# Fitting a helical minibinder to a polar sheet

A beta sheet rich in threonine poses an awkward chemical problem. Its hydroxyls and exposed backbone groups are comfortable in water, so a binder that covers them must make up for the hydrogen bonds it displaces. Our target, an immunoglobulin-like domain-containing protein from Gammaproteobacteria, presents such a surface, bordered by polar loops.

Target sequence: TGNQGDQVLVTITADQTTVAENVKPTFTVQINKALANDLVVTLSNNAQVTIKAGQTAVSYEHAAQGDDVYKDSGEISLGIKSAADAGGRTFENLQLGGEASVK

Starting minibinder, 81 residues: SAAMLRSNLQTHVAFIRNLIPQARETLTPEAIESNVARYEKIVRRLRKQVVGDDKEINRLFAELEGLIAELKRIAAAKRAQ

The two are predicted to dock like this:
């Protein structure tokens, strides 16, 4: 039923594979189709980014290591926790992608 | 690492491939161009991370850049309509 033609996939990818320890890494959050309304995406660290209506990607700049470190080796990992449109509505065909990491 | 770069490129290629039919059918030229600008920035950043000469990474960059070029052609065609 609902998985034909309207699947919305949300994913996160790192813009770099490594960064110097005092450099803020950047991530790209993207969807596989432009939507009519803004999409608010909540990341695993509870940050929120918005993909504006008509766009399919947004950049997220993470704090440098030392503020929100999940790994002792200096690796920063982020995943997608949830996504909803600006009115709080979710999509029946929403699929969330995997994690992205930067060392 | 080469594995992380390869995975990131594969994800981008998959998403931009899905964007092509939407660009042809429903996206405005402005929306297409905005996406192009973001992908060009991503390509520039990821290319700085290349170490050595990995054939699959080279192929993925070539494919990604080709898809970006196709989006540009689609946006231009739509503006000419």
């Amino acid at each position: 039923t609902g998985n034909q033609g309207d699947q919305v996939l949300v994913t996160i990818t790192a813009d770099q594979t490594t960064v110097a320890e005092n450099v803020k890494p950047t991530f790209t959050v993207q969807i596989n189709k432009a939507l009519a309304n803004d999409l608010v995406v909540t990341l695993s660290n509870n940050a929120q980014v918005t993909i504006k209506a008509g766009q399919t990607a947004v950049s997220y700049e993470h704090a440098a290591q030392g503020d929100d470190v999940y790994k002792d080796s200096g690796e920063i990992s982020l995943g997608i926790k949830s996504a909803a449109d600006a009115g709080g509505r979710t999509f029946e065909n929403l699929q969330l992608g995997g994690e992205a990491s930067v060392k | 690492s080469a594995a992380m770069l390869r995975s990131n490129l594969q994800t981008h290629v998959a998403f931009i491939r899905n964007l092509i039919p939407q660009a042809r059918e429903t996206l405005t030229p402005e929306a297409i161009e905005s996406n192009v600008a973001r992908y060009e920035k991503i390509v520039r950043r990821l290319r700085k991370q290349v170490v050595g000469d990995d054939k699959e990474i080279n192929r993925l960059f070539a494919e990604l850049e080709g898809l970006i070029a196709e989006l540009k052609r689609i946006a231009a065609a739509k503006r000419a309509q």

All structures and changes in binding here are computed, not measured. Each mutant is built on the running best, initially the starting design, and mutations always refer to binder residues.

## His12Leu, Gln22Tyr and Ile42Arg

On helix 1, His12 hydrogen-bonds to target Thr13 and Gln30, and Gln22 to the backbone of target Asn32 and Ala34. On helix 2, Ile42 rests on target Thr28.

Relative to the running best, this mutant reduces predicted binding. It has no reliable placement, but leucine cannot reproduce histidine's hydrogen bonds, which may contribute.

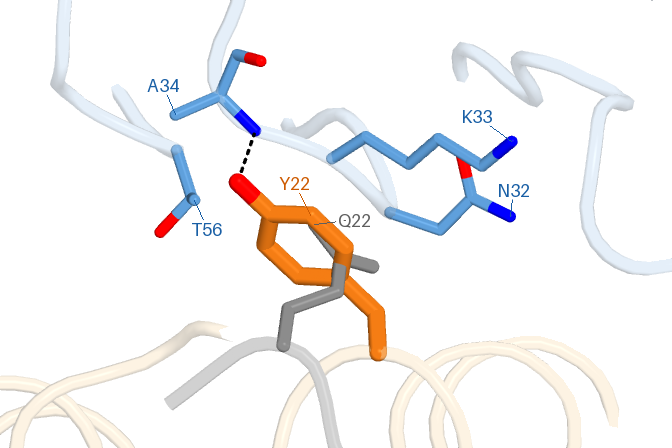
Gln22Tyr near target Asn32, Lys33 and Ala34, with the old side chain gray, the new one orange and target residues blue. Dashes in these pictures mark polar contacts in a single prediction; the text counts only contacts that most of the models share.

## Met4Ser, Asn35Thr and Gln49Lys

Met4, early in helix 1, lies against target Thr17 and Ser101. On helix 2, Asn35 hydrogen-bonds to target Thr56, and Gln49 to target Thr17 and Thr18.

The prediction on this target: probable impairment. The new contacts are uncertain, though a smaller residue 4 and altered hydrogen bonding could loosen several patches at once.

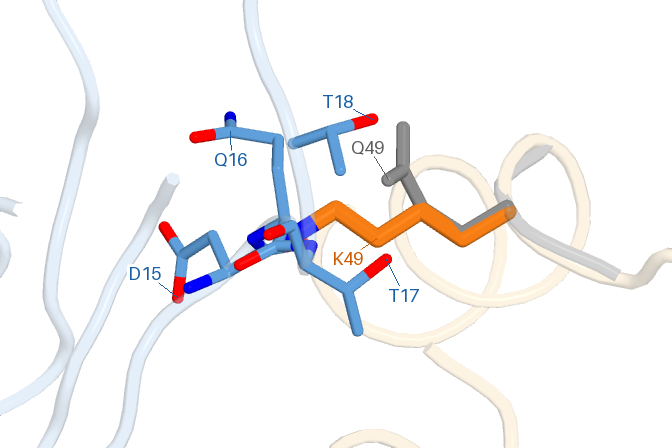
Gln49Lys, overlaid on the earlier pose, near target Gln16, Thr17 and Thr18.

## Thr11Tyr and Gln22Leu

Thr11 on helix 1 sits against target Thr13, while Gln22 holds the backbone on either side of target Lys33.

When these mutations enter the running best, predicted binding declines. No clear bound arrangement emerges. Tyrosine may crowd the strand, and leucine has no amide to offer the loop.

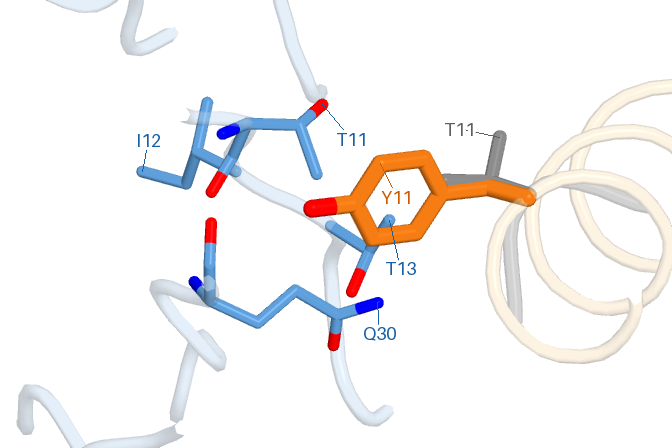
Thr11Tyr, overlaid on the earlier pose, near target Thr11, Thr13 and Gln30.

## His12Gln and Gln22Asn

Both swaps stay polar. His12 bridges target Thr13 and Gln30 on the sheet, and Gln22 reaches the target's Asn32 loop.

Put simply, this binder is expected to stick less tightly. Its geometry is unresolved, but polarity alone seems insufficient, perhaps because hydrogen bonds also depend on reach and direction.

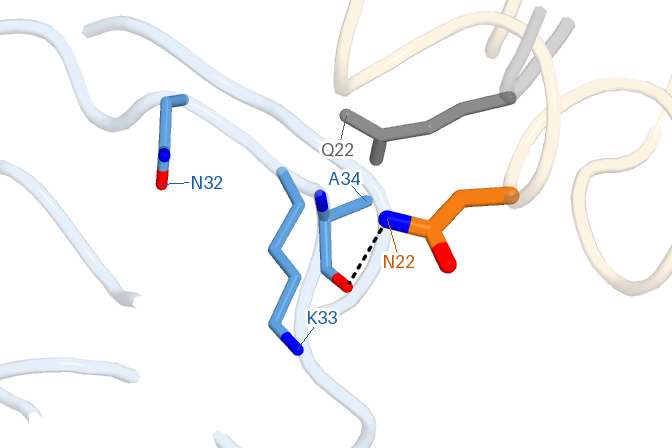
Gln22Asn beside target Asn32, Lys33 and Ala34.

## Leu5Asp and Gln22Leu

Leu5 on helix 1 only grazes target Thr17, whereas Gln22 bonds to the target's loop backbone.

This mutant goes down as a predicted regression from the running best. Without a dependable model of the complex, the lost amide and the added charge both remain suspects.

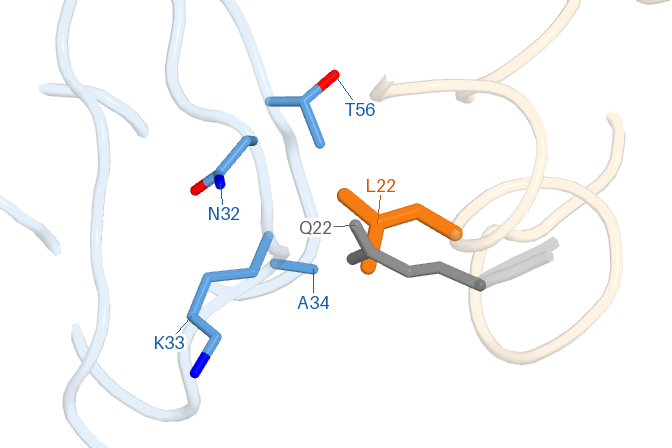
Gln22Leu beside target Asn32, Lys33, Ala34 and Thr56.

## Leu5Tyr, Leu46Arg and Gln49Leu

Leu5 skims target Thr17, and Leu46 on helix 2 leans on target Asp15. Gln49 lies along target Gln16 and hydrogen-bonds to the following threonines.

The computed effect is to reduce binding. Arginine might seem a natural partner for aspartate, but no trustworthy structure shows that pairing, and losing the amide at 49 may outweigh any benefit.

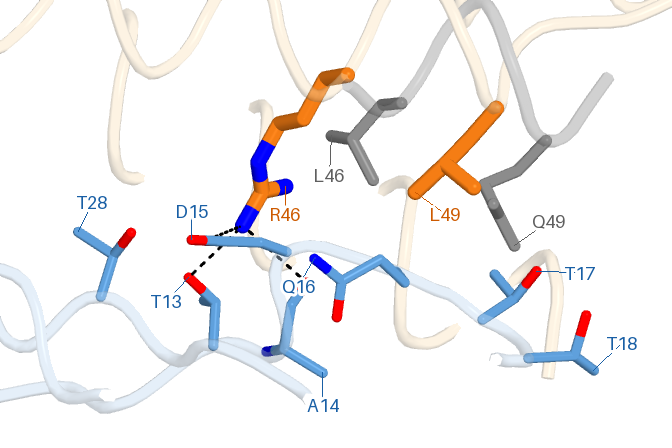
Gln49Leu and Leu46Arg near target Asp15, Gln16, Thr17 and Thr18.

## Leu19Ala, Ser34Glu and Leu46Pro

Leu19 on helix 1 brushes target Thr56. On helix 2, Ser34 hydrogen-bonds to target Gln55, and Leu46 covers target Asp15.

The modelled verdict: probable improvement, so all three mutations carry forward. Ala19 and Pro46 make only glancing contact, and Glu34 has no steady partner. Binder Tyr39 gains packing and a hydrogen bond with target Thr56, while binder His12, Gln22 and Gln49 lose some hydrogen bonding. These contacts do not readily explain the gain, especially as proline usually strains a helix.

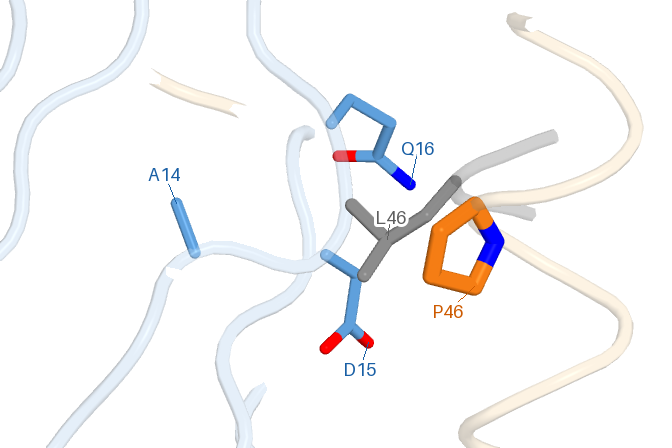
Leu46Pro beside target Ala14, Asp15 and Gln16.

## Pro21Glu, Gln22Trp and Arg38Phe

Pro21 on helix 1 has no lasting target contact. Gln22 now bonds to the backbone of target Ala34, and Arg38 on helix 2 to that of target Ala57.

With these mutations introduced, predicted binding declines. The complex is poorly defined, but the aromatic rings plausibly fit badly where flexible polar side chains reached the backbone.

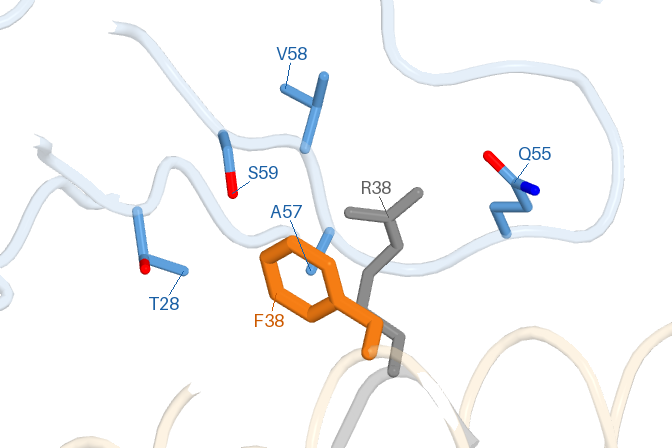
Arg38Phe near target Ala57, Val58 and Ser59.

## Phe15Pro, Arg38Met and Gln49Asn

Phe15, midway along helix 1, spreads across target Leu9, Thr11, Gln30, Ile31 and Asn32. Arg38 bonds to the target backbone at Ala57, and Gln49 at Asp15 and Thr17.

In short, the mutant is predicted to hold less tightly. Its contacts cannot be assigned. Trading a broad ring for a helix breaker is a likely cause, though that change is not isolated.

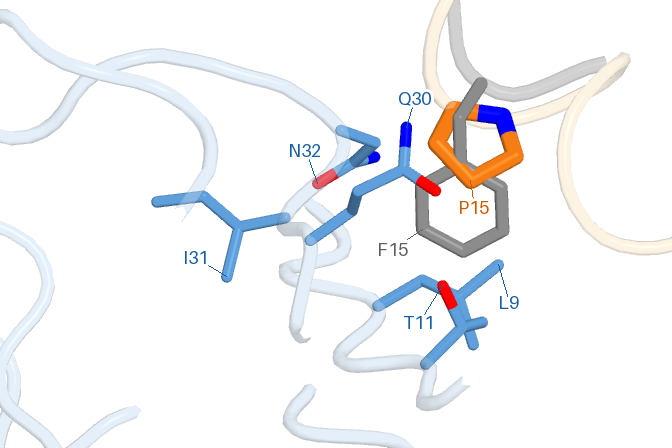
Phe15Pro among target Leu9, Thr11, Gln30, Ile31 and Asn32.

## Gln22Glu, Arg38Gln and Pro46Leu

Gln22 touches target Lys33 and Ala34, Arg38 holds target Ala57, and Pro46 scarcely reaches target Asp15.

This one registers as a large predicted regression, with no settled binding mode. Glutamate cannot donate a hydrogen bond to a backbone carbonyl, which may matter at 22, and glutamine may fall short at 38.

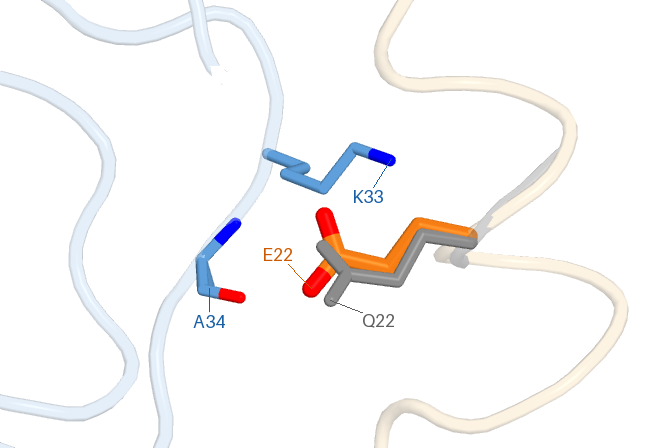
Gln22Glu, overlaid on the earlier pose, beside target Lys33 and Ala34.

## Leu27Phe, Ile42Ser and Arg45Lys

Leu27, in the binder's connecting loop, grazes target Ala34. Ile42 covers target Thr28, and Arg45 on helix 2 forms a salt bridge with target Asp15.

What this mutant does to predicted binding is reduce it sharply. Its position is uncertain. Serine probably sacrifices packing against threonine's methyl group, while lysine keeps the charge but lacks arginine's broad, flat tip.

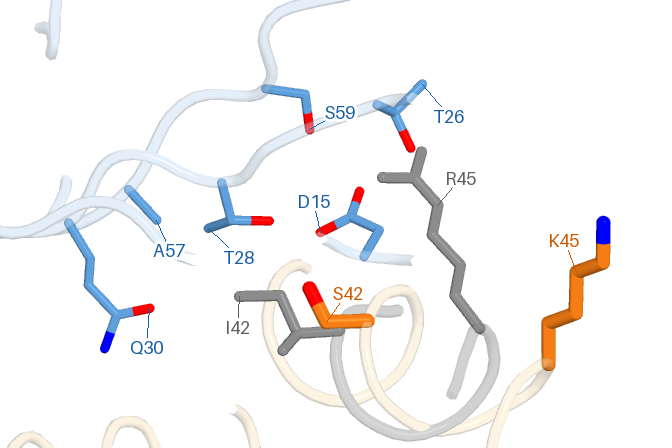
Ile42Ser and Arg45Lys, overlaid on the earlier pose, near target Asp15, Thr26 and Thr28.

## Asn8Leu and Tyr39Ser

Asn8 on helix 1 hydrogen-bonds to the backbone of target Ala14, and Tyr39 on helix 2 to target Thr56.

The forecast for this pair: probable impairment, and a large one. No convincing complex appears. Both bonds are presumably lost, since leucine is nonpolar and serine is much shorter than tyrosine.

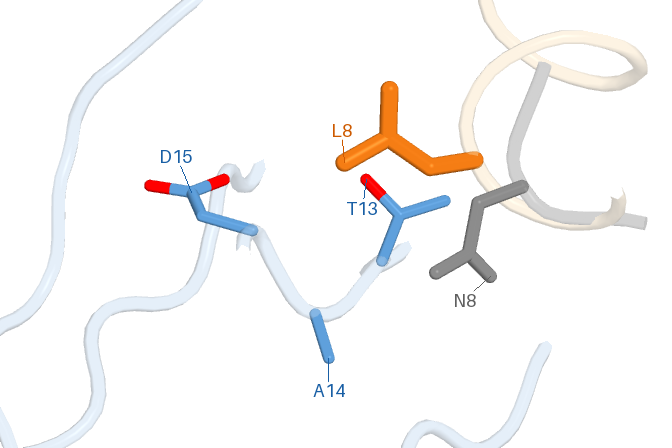
Asn8Leu, overlaid on the earlier pose, beside target Thr13, Ala14 and Asp15.

## Gln22Glu and Gln49Asn

These glutamines grip the target backbone at opposite ends of the site, Gln22 at Ala34 and Gln49 at Asp15 and Thr17.

When both are replaced, computed binding declines steeply. The new geometry is unknown, but a second large drop involving Gln22Glu casts suspicion on losing that amide.

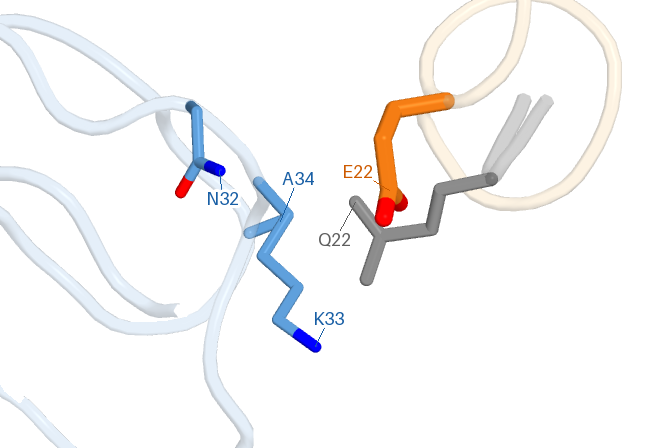
Gln22Glu near target Asn32, Lys33 and Ala34.

## Ala19Leu, Pro46Leu and Gln49Asn

Ala19 and Pro46, lightly touching target Asn32 and Asp15 respectively, return to leucine. Gln49, bonded to the backbone around target Gln16, shortens by one carbon.

Put simply, this binder is predicted to stick far more tightly, and it becomes the running best. Leu19 brushes target Thr56, Leu46 again covers target Asp15, and Asn49 keeps the backbone bonds while adding packing against target Thr17. Binder His12 regains its bond to target Thr13, and binder Glu34 bonds to target Gln55.

Removing proline may steady helix 2, although an earlier gain came with its introduction, so no single mutation earns the credit. Asn49 is evidently acceptable here, which points further toward Gln22Glu in the previous mutant.

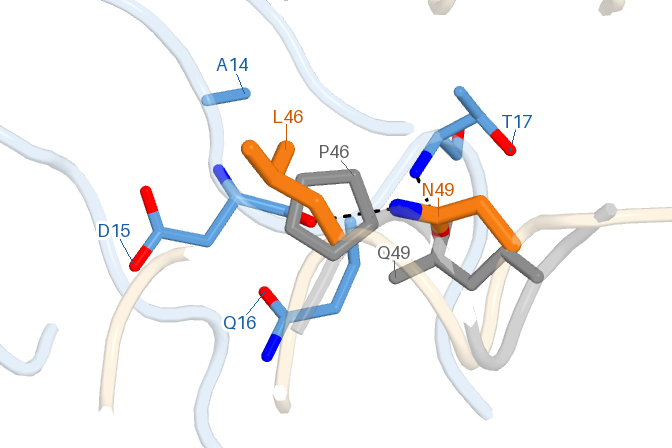
Gln49Asn and Pro46Leu beside target Asp15, Gln16 and Thr17.

## Met4Ile and Leu27Phe

Met4 rests on target Thr17, while Leu27 just reaches target Ala34 and Gly54.

The computed result is a large regression from the running best, with no reliable structure to explain it. Leu27Phe now appears in two steep losses, hinting that the loop dislikes the ring, though branching at 4 could also hurt.

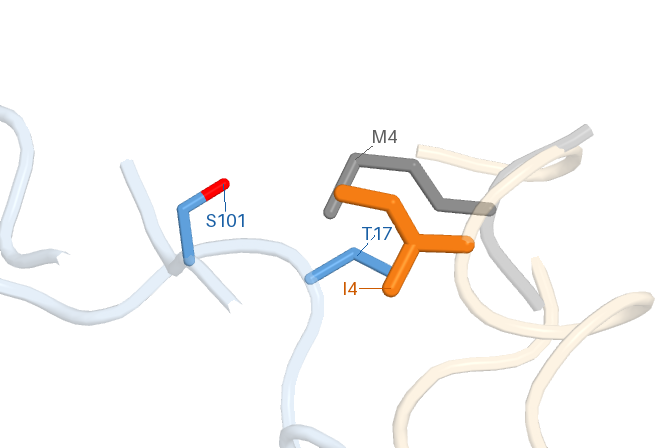
Met4Ile, overlaid on the earlier pose, near target Thr17 and Ser101.

## Glu34Lys and Arg38Thr

Glu34 hydrogen-bonds to target Gln55. One turn along, Arg38 lies over target Ala57 and Val58, bonding to the alanine's backbone.

The predicted effect is to improve binding, and both mutations are kept. Lys34 lies against target Gln55, while Thr38 and binder Tyr39 settle onto target Ala57. The hydrogen bonds from 34 and 38 disappear, so snugger packing around the small alanine may compensate. Other replacements at 38 fared worse, but always alongside changes at 15 or 22.

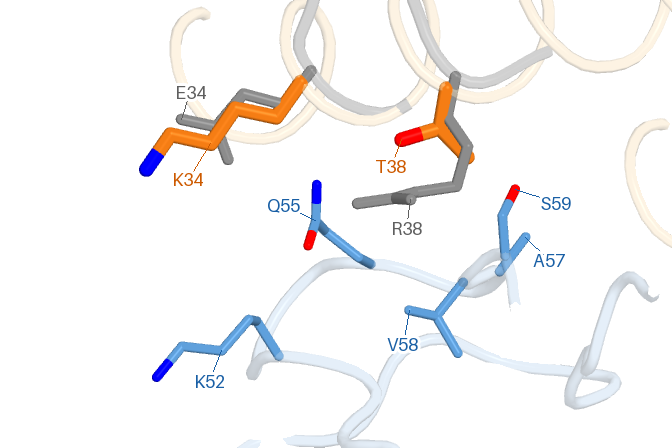
Arg38Thr and Glu34Lys near target Gln55, Ala57 and Val58.

## Met4Gln, Leu5Val and Arg45Gln

Met4 and, faintly, Leu5 touch target Thr17. Arg45 pairs with target Asp15, lies on target Thr26 and hydrogen-bonds to target Ser59.

The prediction for this trio: probable impairment. Gln4 and Val5 preserve their predecessors' contacts, but Gln45 only skims target Asp15 and Thr26. Losing the salt bridge and neighbouring contacts is the likeliest reason.

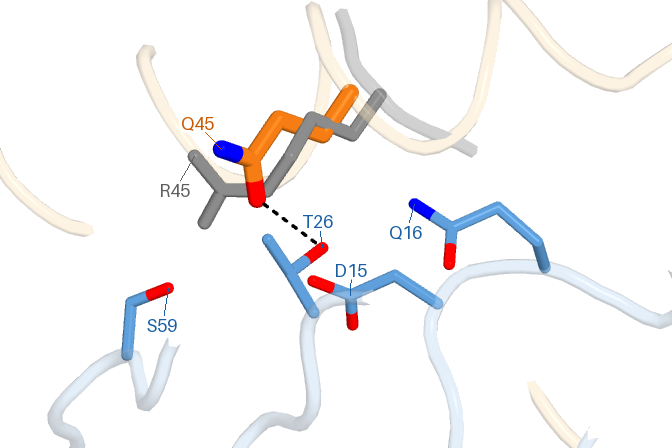
Arg45Gln near target Asp15, Thr26 and Ser59.

## What this target wants from a binder

The overall best carries Ser34Lys, Arg38Thr and Gln49Asn, and is predicted to bind far better than the start.

Its sequence: SAAMLRSNLQTHVAFIRNLIPQARETLTPEAIEKNVATYEKIVRRLRKNVVGDDKEINRLFAELEGLIAELKRIAAAKRAQ

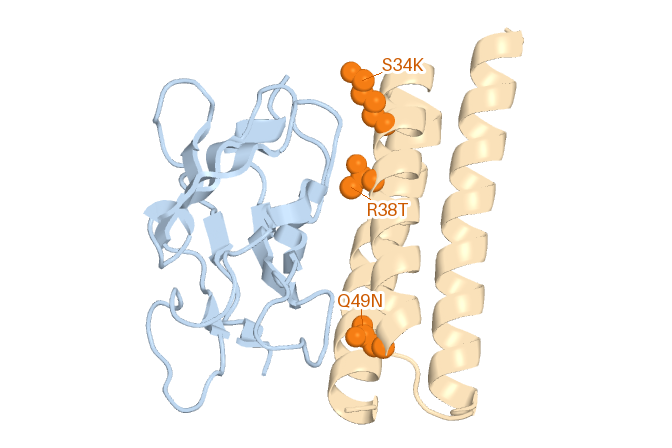
The final complex, with the target pale blue, the binder pale orange and side chains that differ from the start as orange spheres.

On helix 1, the predictions favor a broad aromatic residue, Phe15, flanked by well-placed polar groups: His12 for target Thr13 and Gln30, and the amides of Asn8 and Gln22 for exposed backbone.

On helix 2, they favor Lys34 with compact Thr38 over target Gln55 and Ala57, hydrogen bonds from Asn35, Tyr39 and Asn49, nonpolar packing from Ile42 and Leu46, and Arg45 opposite target Asp15.

They argue against replacing Gln22, putting phenylalanine at 27, removing the ring at 15 or giving up arginine at 45. Because every mutant combines mutations, each of these preferences remains an inference.